# Reading a Nanobody Interface on a DinB Family Protein

## The starting pose

The target is a DinB family protein from Mycobacteriales, and the sequence shown may be one domain of it. The binder is a nanobody, a single antibody domain that usually meets its target through three loops, CDR1, CDR2 and CDR3.

Target sequence: MADQEREDLISMLADQRDLFRITLRGIDDDQARKRTTVSELTLGGLLHHLISCERHWVTVLIERDENAAIDPARFEGEYAMAEGETVAGLLAEWDEVAAATAELIRTVDTLDTSVPTPTAPWSPERVWWTVRFTVLHILREIAHHSGHADIIREELDGANSTYSR

Starting binder sequence: EVQLVESGGGLVQPGGSLRLSCTTSTSELGKMNFGWYRQAPGKQRELVASISPKGAAIYADSMKGRFTISRDNARNTVFLEMNNLTTEDTAVYYCNAFQKKGPGGPKFYWGQGTQVTVSS

Folding the sequences together gives this model.
């Protein structure tokens, strides 16, 4: 059933991904790996993280595993482009993950369903999120890191998503 | 940086017990998460147990009830008590420390490992 909330979520996610993509326009793979601030964050590392994050939460929503636990070591390298990765390759991967997210939002019975989230050392008690909240968390991650990406890009060459909209 | 040194490994018979220790050089122990991982020959490294700064622990499913992780912040030491050991527990055991996400992402530190061999 078409409903406005699902359409808004899908559109807002797509818009937010597009705004993040602006920070990557015209840069090469070496620039994407370059640290430009006091932080160790890079444009390529942020892209890698956003893809991993979105894929993770989509998997959580599909599998609904009440026994899932996060292995903290899986996040080693989370915020880095691996040797051999390219911005183009990562963007293509993100397109695939984004399509999976949109399909999940369109086909889930209800956004109100609560699903189990994985446990972790920093969150040892299993918390249940609605599908809606989980989708909003993906959006929050993209928006939060888009702010970081704007600052990193501005230090490279003066561009950012605000000026390029 | 953070240095981690494991000890307590060795040879033990099936059904036996061992206590592994991980001593750290950092005075910021109370702000870090710690874990024990293991790697058997020809296999990928896997989580055994992890413990938060506040002492909350998680365990891999296969270790529940047999292994206990604990921390002594005053002695800069993390422990792994291993009971009812089987030959399947033979591996190099690694201590790991990390800080939860910050602006530059999480930082991970690894020890050199200690061998545990369960053999009759």

Residue numbers simply count along each chain as shown. Every structure and every outcome below is computed, and no experiment has yet checked any of them.

In the starting model, CDR3 does much of the work. The binder's Phe108 lies against the target's Pro72, Ala73, Phe75 and Glu76, while its Phe98 and Lys100 reach the target's Trp122. CDR2 covers a proline-rich loop: the binder's Ser50 touches the target's Pro121, Ala56 touches Pro124, and Ile58 touches both prolines and Ala120. The framework adds polar anchors. The binder's Tyr37 hydrogen-bonds to the target's Asp71 and to the backbone of Ala73, and its Trp110 hydrogen-bonds to Glu76.

Each design below is built on the best one so far, called the reference. Its replacements are kept only if it is predicted to improve on that reference.

## CDR3 over Pro72, Phe75 and Trp122

The first design changes phenylalanine 98 to glycine. In the reference, this CDR3 ring packs against the target's Pro72 and Trp122. Binding strength for the glycine variant is predicted to be lower than for the reference, which stays as it is. The model no longer places the binder with confidence, so there are no new contacts to read. Glycine has no side chain, and the likely cost is the nonpolar surface that the ring offered.

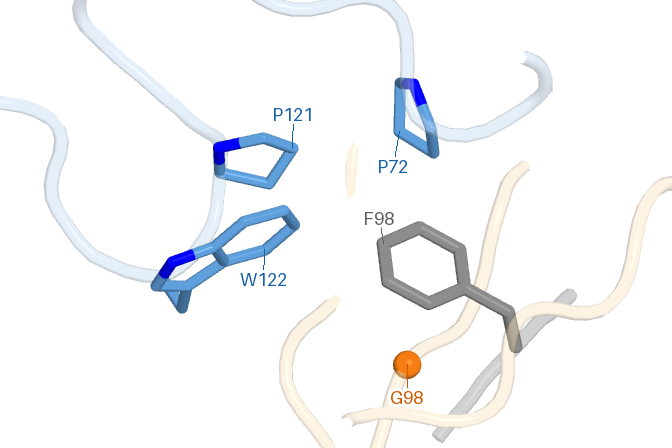
Phenylalanine 98 to glycine, with the old side chain in gray, the new residue in orange and the target's Pro72, Pro121 and Trp122 in blue. These views use one predicted model apiece and draw its polar contacts as dashes; only those that persist from model to model count as bonds in the text.

The next design pairs glycine 104 to alanine with phenylalanine 108 to leucine, both in CDR3. Gly104 only grazes the target's Ser39, Glu40 and Leu41, whereas Phe108 covers Pro72, Ala73, Phe75 and Glu76. Applied together, the two are predicted to be neutral for binding, and the reference is unchanged. Ala104 now rests on the target's Leu41. Leu108 keeps Ala73, Phe75 and Glu76 but gives up Pro72, which the binder's Leu47 also loses. Leucine is still nonpolar and fairly large, which may be why so much of the contact survives, though a pair cannot show what either replacement does alone.

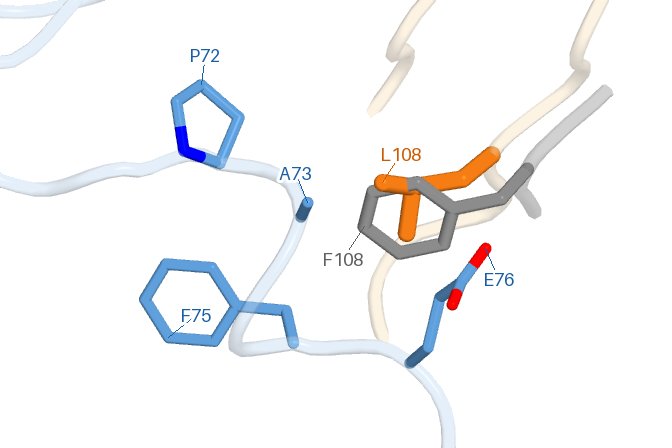
Phenylalanine 108 to leucine, beside the target's Pro72, Ala73, Phe75 and Glu76.

## CDR2 along the proline loop

Here alanine 56 becomes valine. The CDR2 alanine touches the target's Pro124. Scoring this replacement suggests unchanged binding, so the reference stays. Val56 still meets Pro124, but the binder's Ile58 lets go of that same proline while Ser52 gains Pro121. The extra bulk seems to shift contacts around more than add to them.

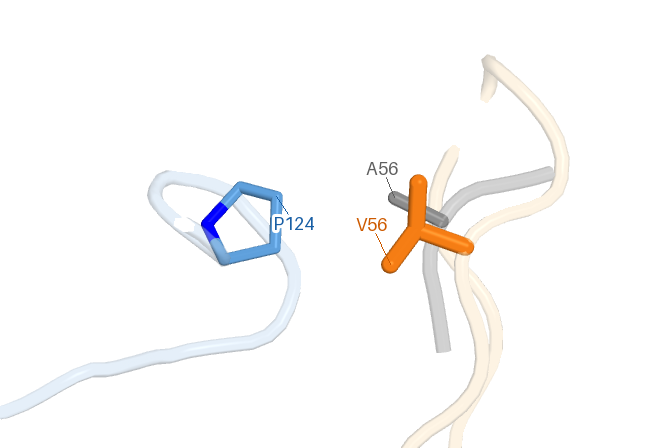
Alanine 56 to valine, beside the target's Pro124.

Serine 52 to valine comes next, also in CDR2. Ser52 makes only a glancing approach to the target's Pro121. Binding strength for the valine variant is predicted to be higher than for the reference, so Val52 is carried forward. The new side chain packs properly on Pro121, although the binder's Ala56 loses Pro124 and Lys100 loses Trp122. A likely reason is size: valine offers the proline more nonpolar surface than serine does.

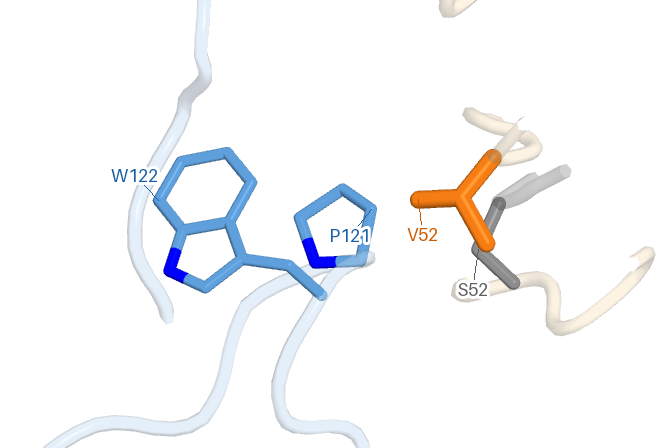
Serine 52 to valine, beside the target's Pro121 and Trp122.

## The CDR3 arm near Leu41 and Glu40

This design makes three replacements in CDR3: proline 103 to phenylalanine, glycine 105 to proline and lysine 107 to glycine. In the reference, Pro103 packs on the target's Leu41 and His148, Gly105 just reaches Tyr79, and Lys107 forms a salt bridge with Glu40. Together they are predicted to be strongly detrimental to binding, and the reference holds. No reliable placement emerges. Losing the lysine removes a positive charge that pairs with the target's glutamate, a plausible part of the cost, but the three effects cannot be separated.

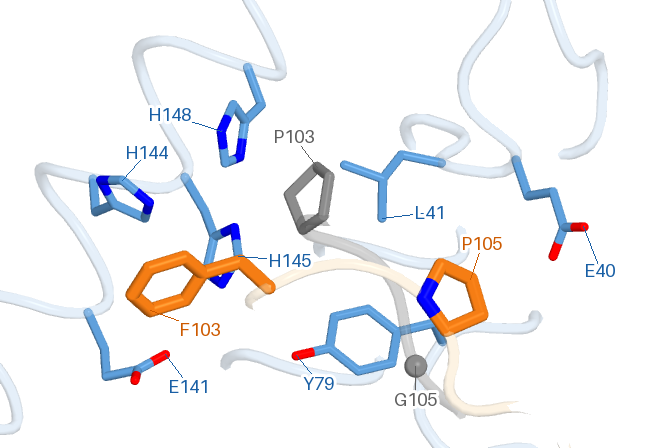
Proline 103 to phenylalanine and glycine 105 to proline, near the target's Glu40, Leu41, Tyr79, Glu141, His144, His145 and His148.

## CDR2 at Pro121

Two CDR2 neighbors change together: serine 50 to glutamate and valine 52 to alanine. Both old residues pack on the target's Pro121. Scoring the pair suggests far poorer binding, so neither is kept. The model cannot settle the complex. Glutamate brings a negative charge to a largely nonpolar patch, and alanine is smaller than valine; either could hurt, and the pair does not say which does.

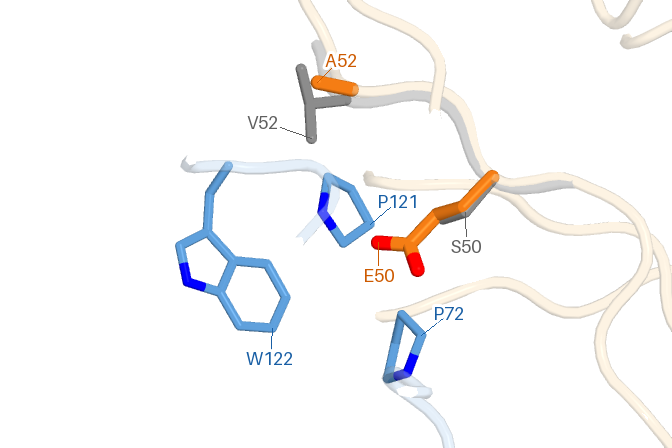
Serine 50 to glutamate and valine 52 to alanine, with the variant laid onto the earlier design's pose, beside the target's Pro72, Pro121 and Trp122.

Isoleucine 58 to methionine is tested alone. In the current reference, this residue near the end of CDR2 packs on the target's Pro121. Predicted binding strength for the methionine variant is level with the reference, which is retained. Met58 touches Pro121 and also Ala120. Both side chains are nonpolar and of similar size, which fits the even result.

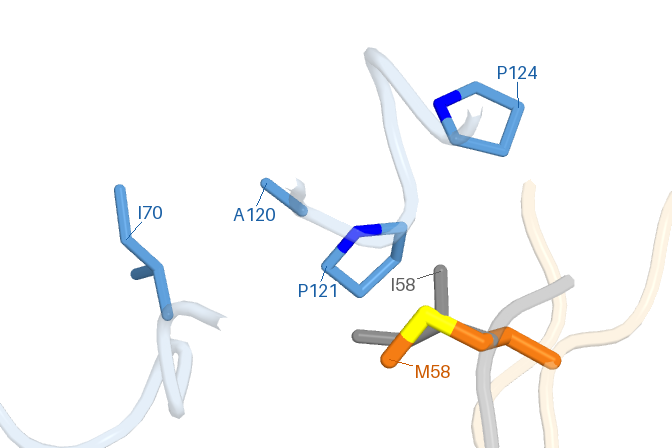
Isoleucine 58 to methionine, beside the target's Ile70, Ala120, Pro121 and Pro124.

## CDR3 at Gly104 and Phe108

Glycine 104 to phenylalanine puts a large ring where there was no side chain. The glycine sits close to the target's Leu41 and Tyr79 with little real contact. On its own, this replacement is predicted to be strongly detrimental to binding, and Gly104 stays. The modelled pose becomes unreliable. The probable problem is bulk, since a ring needs room that this close approach may not provide.

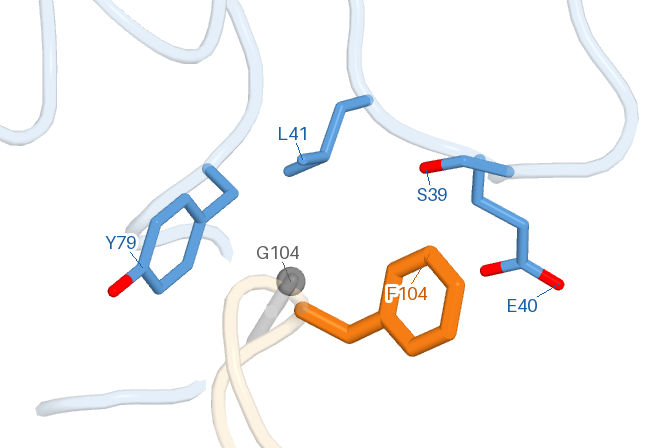
Glycine 104 to phenylalanine, beside the target's Ser39, Glu40, Leu41 and Tyr79.

Phenylalanine 108 to serine is another single replacement, at the CDR3 ring that covers the target's Pro72, Ala73, Phe75 and Glu76. Scoring it suggests far poorer binding than the reference, so Phe108 remains. Again the complex has no trustworthy arrangement. Serine is small and polar, and probably cannot replace the nonpolar surface of the ring.

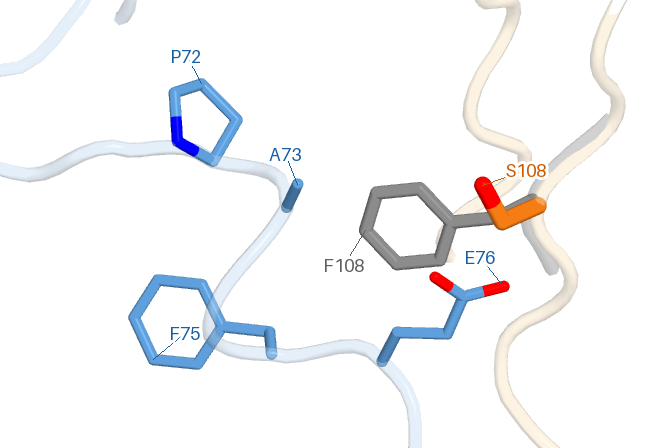
Phenylalanine 108 to serine, with the variant laid onto the earlier design's pose, beside the target's Pro72, Ala73, Phe75 and Glu76.

## CDR2 and CDR3 changed together

This design combines serine 50 to glutamine, isoleucine 58 to threonine and phenylalanine 108 to leucine. Ser50 and Ile58 both touch the target's Pro121, and Phe108 makes its usual four contacts. Binding strength for the trio is predicted to be lower than for the reference, which stands. Gln50 reaches Pro72 as well as Pro121, but Thr58 has no lasting contact and Leu108 keeps only Phe75 and Glu76. The binder's Pro103 also leaves Leu41 and His148. Reduced nonpolar contact at 58 and 108 is a reasonable suspect, with the blame unassigned between them.

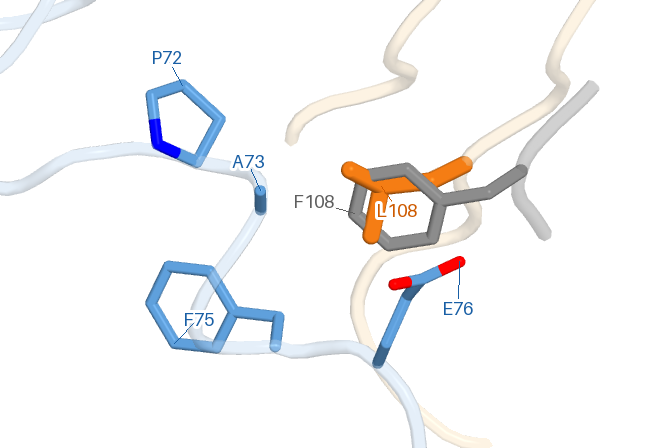
Phenylalanine 108 to leucine, beside the target's Pro72, Ala73, Phe75 and Glu76.

Next come alanine 56 to leucine, proline 103 to lysine and phenylalanine 108 to proline. Ala56 has no steady partner in the reference, Pro103 touches the target's Leu41 and His148, and Phe108 covers its four residues. The combination is predicted to be strongly detrimental to binding, and nothing is carried forward. The pose is too uncertain to interpret. Loss of the aromatic ring at 108 may contribute, but so may the other two changes.

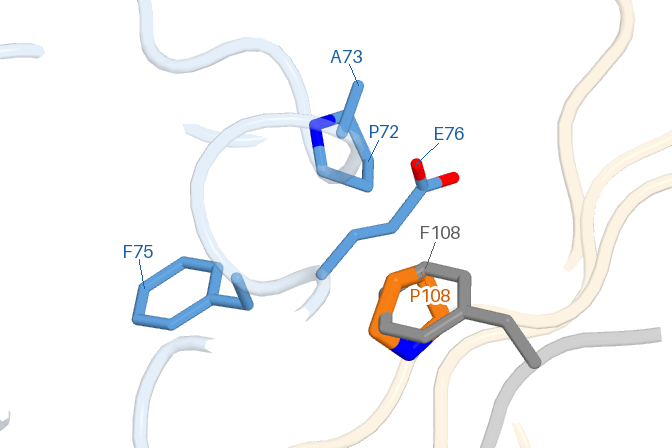
Phenylalanine 108 to proline, beside the target's Pro72, Ala73, Phe75 and Glu76.

Three CDR3 positions then change at once: glycine 104 to tyrosine, proline 106 to isoleucine and phenylalanine 108 to lysine. Gly104 approaches the target's Leu41 and Tyr79, Pro106 lightly meets Phe75, and Phe108 plays its usual part. Scoring suggests much poorer binding, and the reference is kept. The model gives no dependable contacts. Bulk at 104 and a charge in place of the ring at 108 are both likely burdens, though their shares remain unknown.

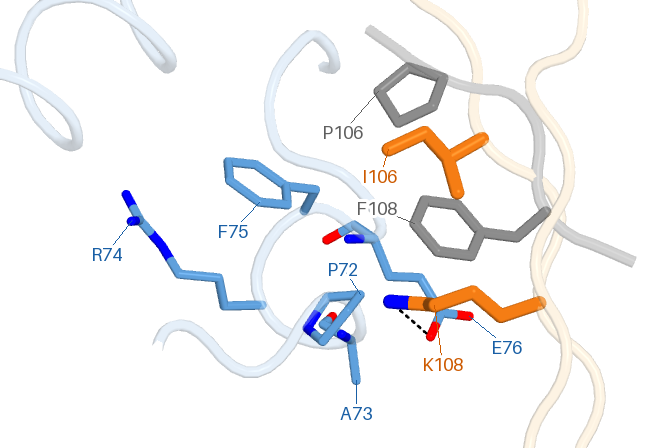
Phenylalanine 108 to lysine and proline 106 to isoleucine, beside the target's Pro72, Ala73, Arg74, Phe75 and Glu76.

## CDR3 beside Leu41

Proline 103 to leucine is made alone. The proline packs on the target's Leu41 and His148. Binding strength for the leucine variant is predicted to be higher than for the reference, so Leu103 is carried forward. It packs on Leu41 but no longer on His148. Leucine is a natural nonpolar partner for another leucine, yet the contacts, one fewer than before, do not really explain the gain.

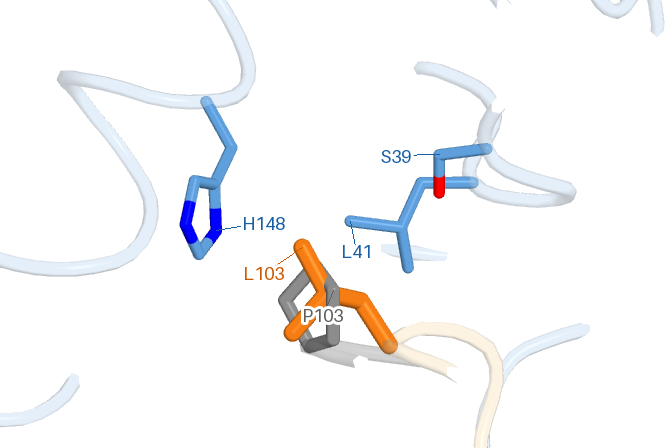
Proline 103 to leucine, beside the target's Ser39, Leu41 and His148.

## CDR1 and CDR2 around Pro121 and Trp122

This design joins asparagine 33 to tyrosine, in CDR1, with valine 52 to asparagine, in CDR2. Asn33 has no steady contact with the target, while Val52 packs on Pro121. The pair is predicted to be strongly beneficial for binding, and both replacements are carried forward. Tyr33 packs on the target's Pro121 and Trp122. The side chain of Asn52 hydrogen-bonds to the backbone of Pro121 and still packs there, and the binder's Ala56 and Ile58 both gain Pro124. An added aromatic surface and a new polar link both plausibly help, but the pair does not divide the credit.

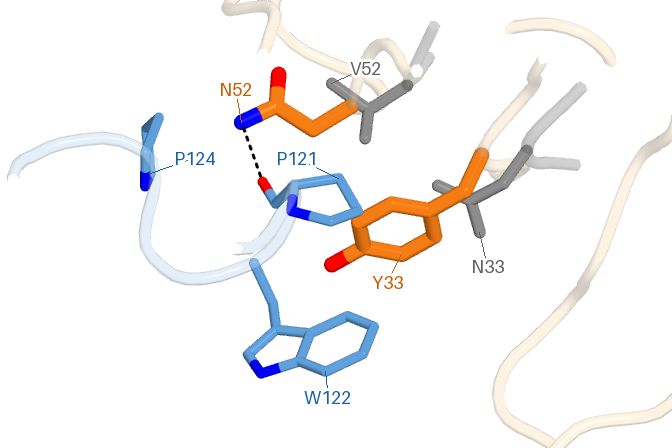
Valine 52 to asparagine and asparagine 33 to tyrosine, beside the target's Pro121, Trp122 and Pro124.

## Around Trp122 and Pro124

The replacements here are alanine 56 to methionine, phenylalanine 98 to leucine and lysine 100 to tyrosine. Ala56 touches the target's Pro124, Phe98 packs on Pro72 and Trp122, and Lys100 packs on Trp122. Scoring the trio suggests poorer binding, and the reference is unchanged. Met56 keeps Pro124, but Leu98 holds only Pro72 and Tyr100 merely skims Trp122. Weaker cover of that tryptophan is a likely factor, though no single replacement can be blamed.

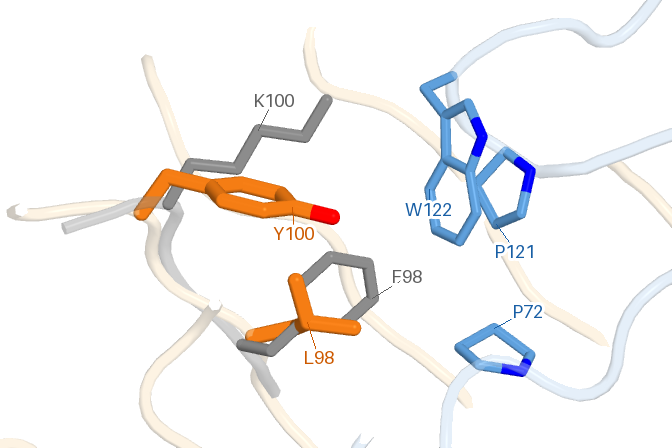
Phenylalanine 98 to leucine and lysine 100 to tyrosine, beside the target's Pro72, Pro121 and Trp122.

The following design changes isoleucine 58 to methionine, lysine 100 to phenylalanine and leucine 103 back to proline. Ile58 now spans the target's Thr119, Ala120, Pro121 and Pro124; Lys100 packs on Trp122; Leu103 touches Leu41 and His148. Binding strength for this trio is predicted to be higher than for the reference, and all three are carried forward. Met58 keeps all four contacts, Phe100 stays on Trp122, and Pro103 keeps Leu41 alone. The binder's Trp110 gains packing on Glu76, while Leu47 loses Pro72 and Ser50 loses Pro121. An aromatic ring against tryptophan may help, but the combination leaves that unproven.

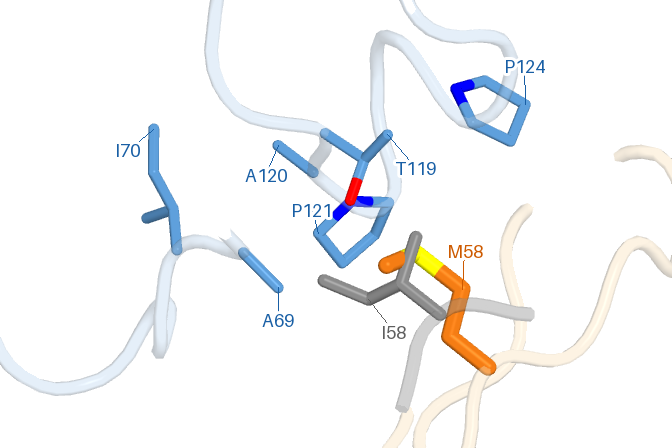
Isoleucine 58 to methionine, beside the target's Ala69, Ile70, Thr119, Ala120, Pro121 and Pro124.

## CDR2 and CDR3 on the new reference

Methionine 58 to glutamate, phenylalanine 98 to methionine and proline 106 to valine are made together. Met58 spans its four target residues, Phe98 holds Pro72 and Trp122, and Pro106 packs on Phe75. The set is predicted to be strongly detrimental to binding, and the reference stays. Glu58 barely reaches Pro124, and Val106 only nears Tyr79, although Met98 keeps both of its partners. A charged side chain suits the mostly nonpolar surroundings of 58 poorly, which is a likely but not isolated cause.

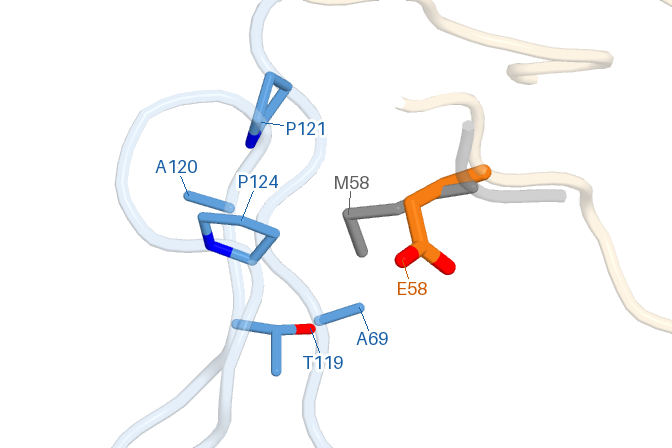
Methionine 58 to glutamate, beside the target's Ala69, Thr119, Ala120, Pro121 and Pro124.

Another CDR3 set has phenylalanine 100 to methionine, glycine 105 to arginine and proline 106 to phenylalanine. Phe100 packs on the target's Trp122, Gly105 lies near Tyr79, and Pro106 meets Phe75. Scoring the set suggests poorer binding, so none of it is adopted. Met100 still covers Trp122, and Phe106 touches both Phe75 and Tyr79. Arg105 hovers by Val38, Ser39 and Glu40, and the binder's Pro103 loses Leu41. With contacts both gained and lost, the model offers no clear explanation.

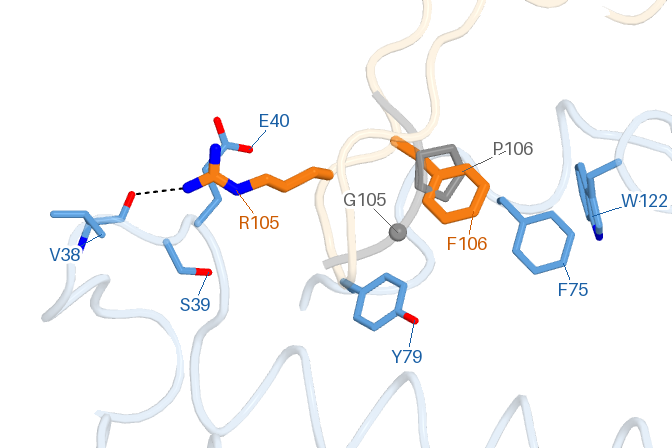
Proline 106 to phenylalanine and glycine 105 to arginine, beside the target's Val38, Ser39, Glu40, Phe75, Tyr79 and Trp122.

## The best design and what this target wants

The best design overall is the reference that emerged with Met58, Phe100 and Pro103. It differs from the start by Tyr33, Asn52, Met58 and Phe100, and its predicted binding is far better.

Final binder sequence: EVQLVESGGGLVQPGGSLRLSCTTSTSELGKMYFGWYRQAPGKQRELVASINPKGAAMYADSMKGRFTISRDNARNTVFLEMNNLTTEDTAVYYCNAFQFKGPGGPKFYWGQGTQVTVSS

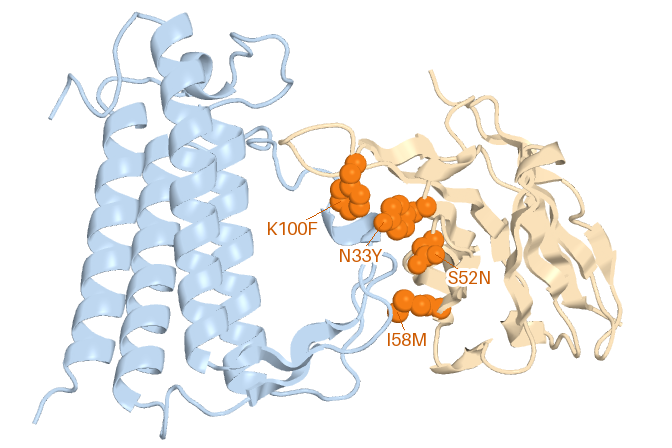
The whole final complex, with the target in pale blue, the binder in pale orange and the side chains that differ from the start as orange spheres.

The predictions favor a binder that keeps a large nonpolar side chain at 108, against the target's Pro72, Ala73, Phe75 and Glu76. Phenylalanine is the safest choice. Serine alone is predicted to be very costly, and leucine gives mixed results in combinations. At 98, phenylalanine is again preferred for Pro72 and Trp122: glycine alone does worse, while leucine and methionine appear only in losing sets.

Along the proline loop, position 58 favors isoleucine or methionine; threonine and glutamate occur only in weaker combinations. Position 52 favors a side chain that can settle on Pro121. Valine improves on serine by itself, and asparagine adds a hydrogen bond within a winning pair. That pair also supports tyrosine at 33, and a winning trio supports phenylalanine at 100, both near Trp122, but neither has been isolated.

At 104, the model favors something very small. Phenylalanine alone is strongly disfavored, while alanine is tolerated alongside another change. Position 103 accepts proline or leucine, with no settled preference. Lys107 is worth keeping for its charge pairing with Glu40, although its loss is tested only in company. Tyr37 and Trp110, with their hydrogen bonds to Asp71 and Glu76, are never varied, so their importance is inferred from contacts alone.

What the predictions advise against is bulk at 104, a small polar residue at 108 and, more tentatively, negative charge at 50 or 58, beside the prolines.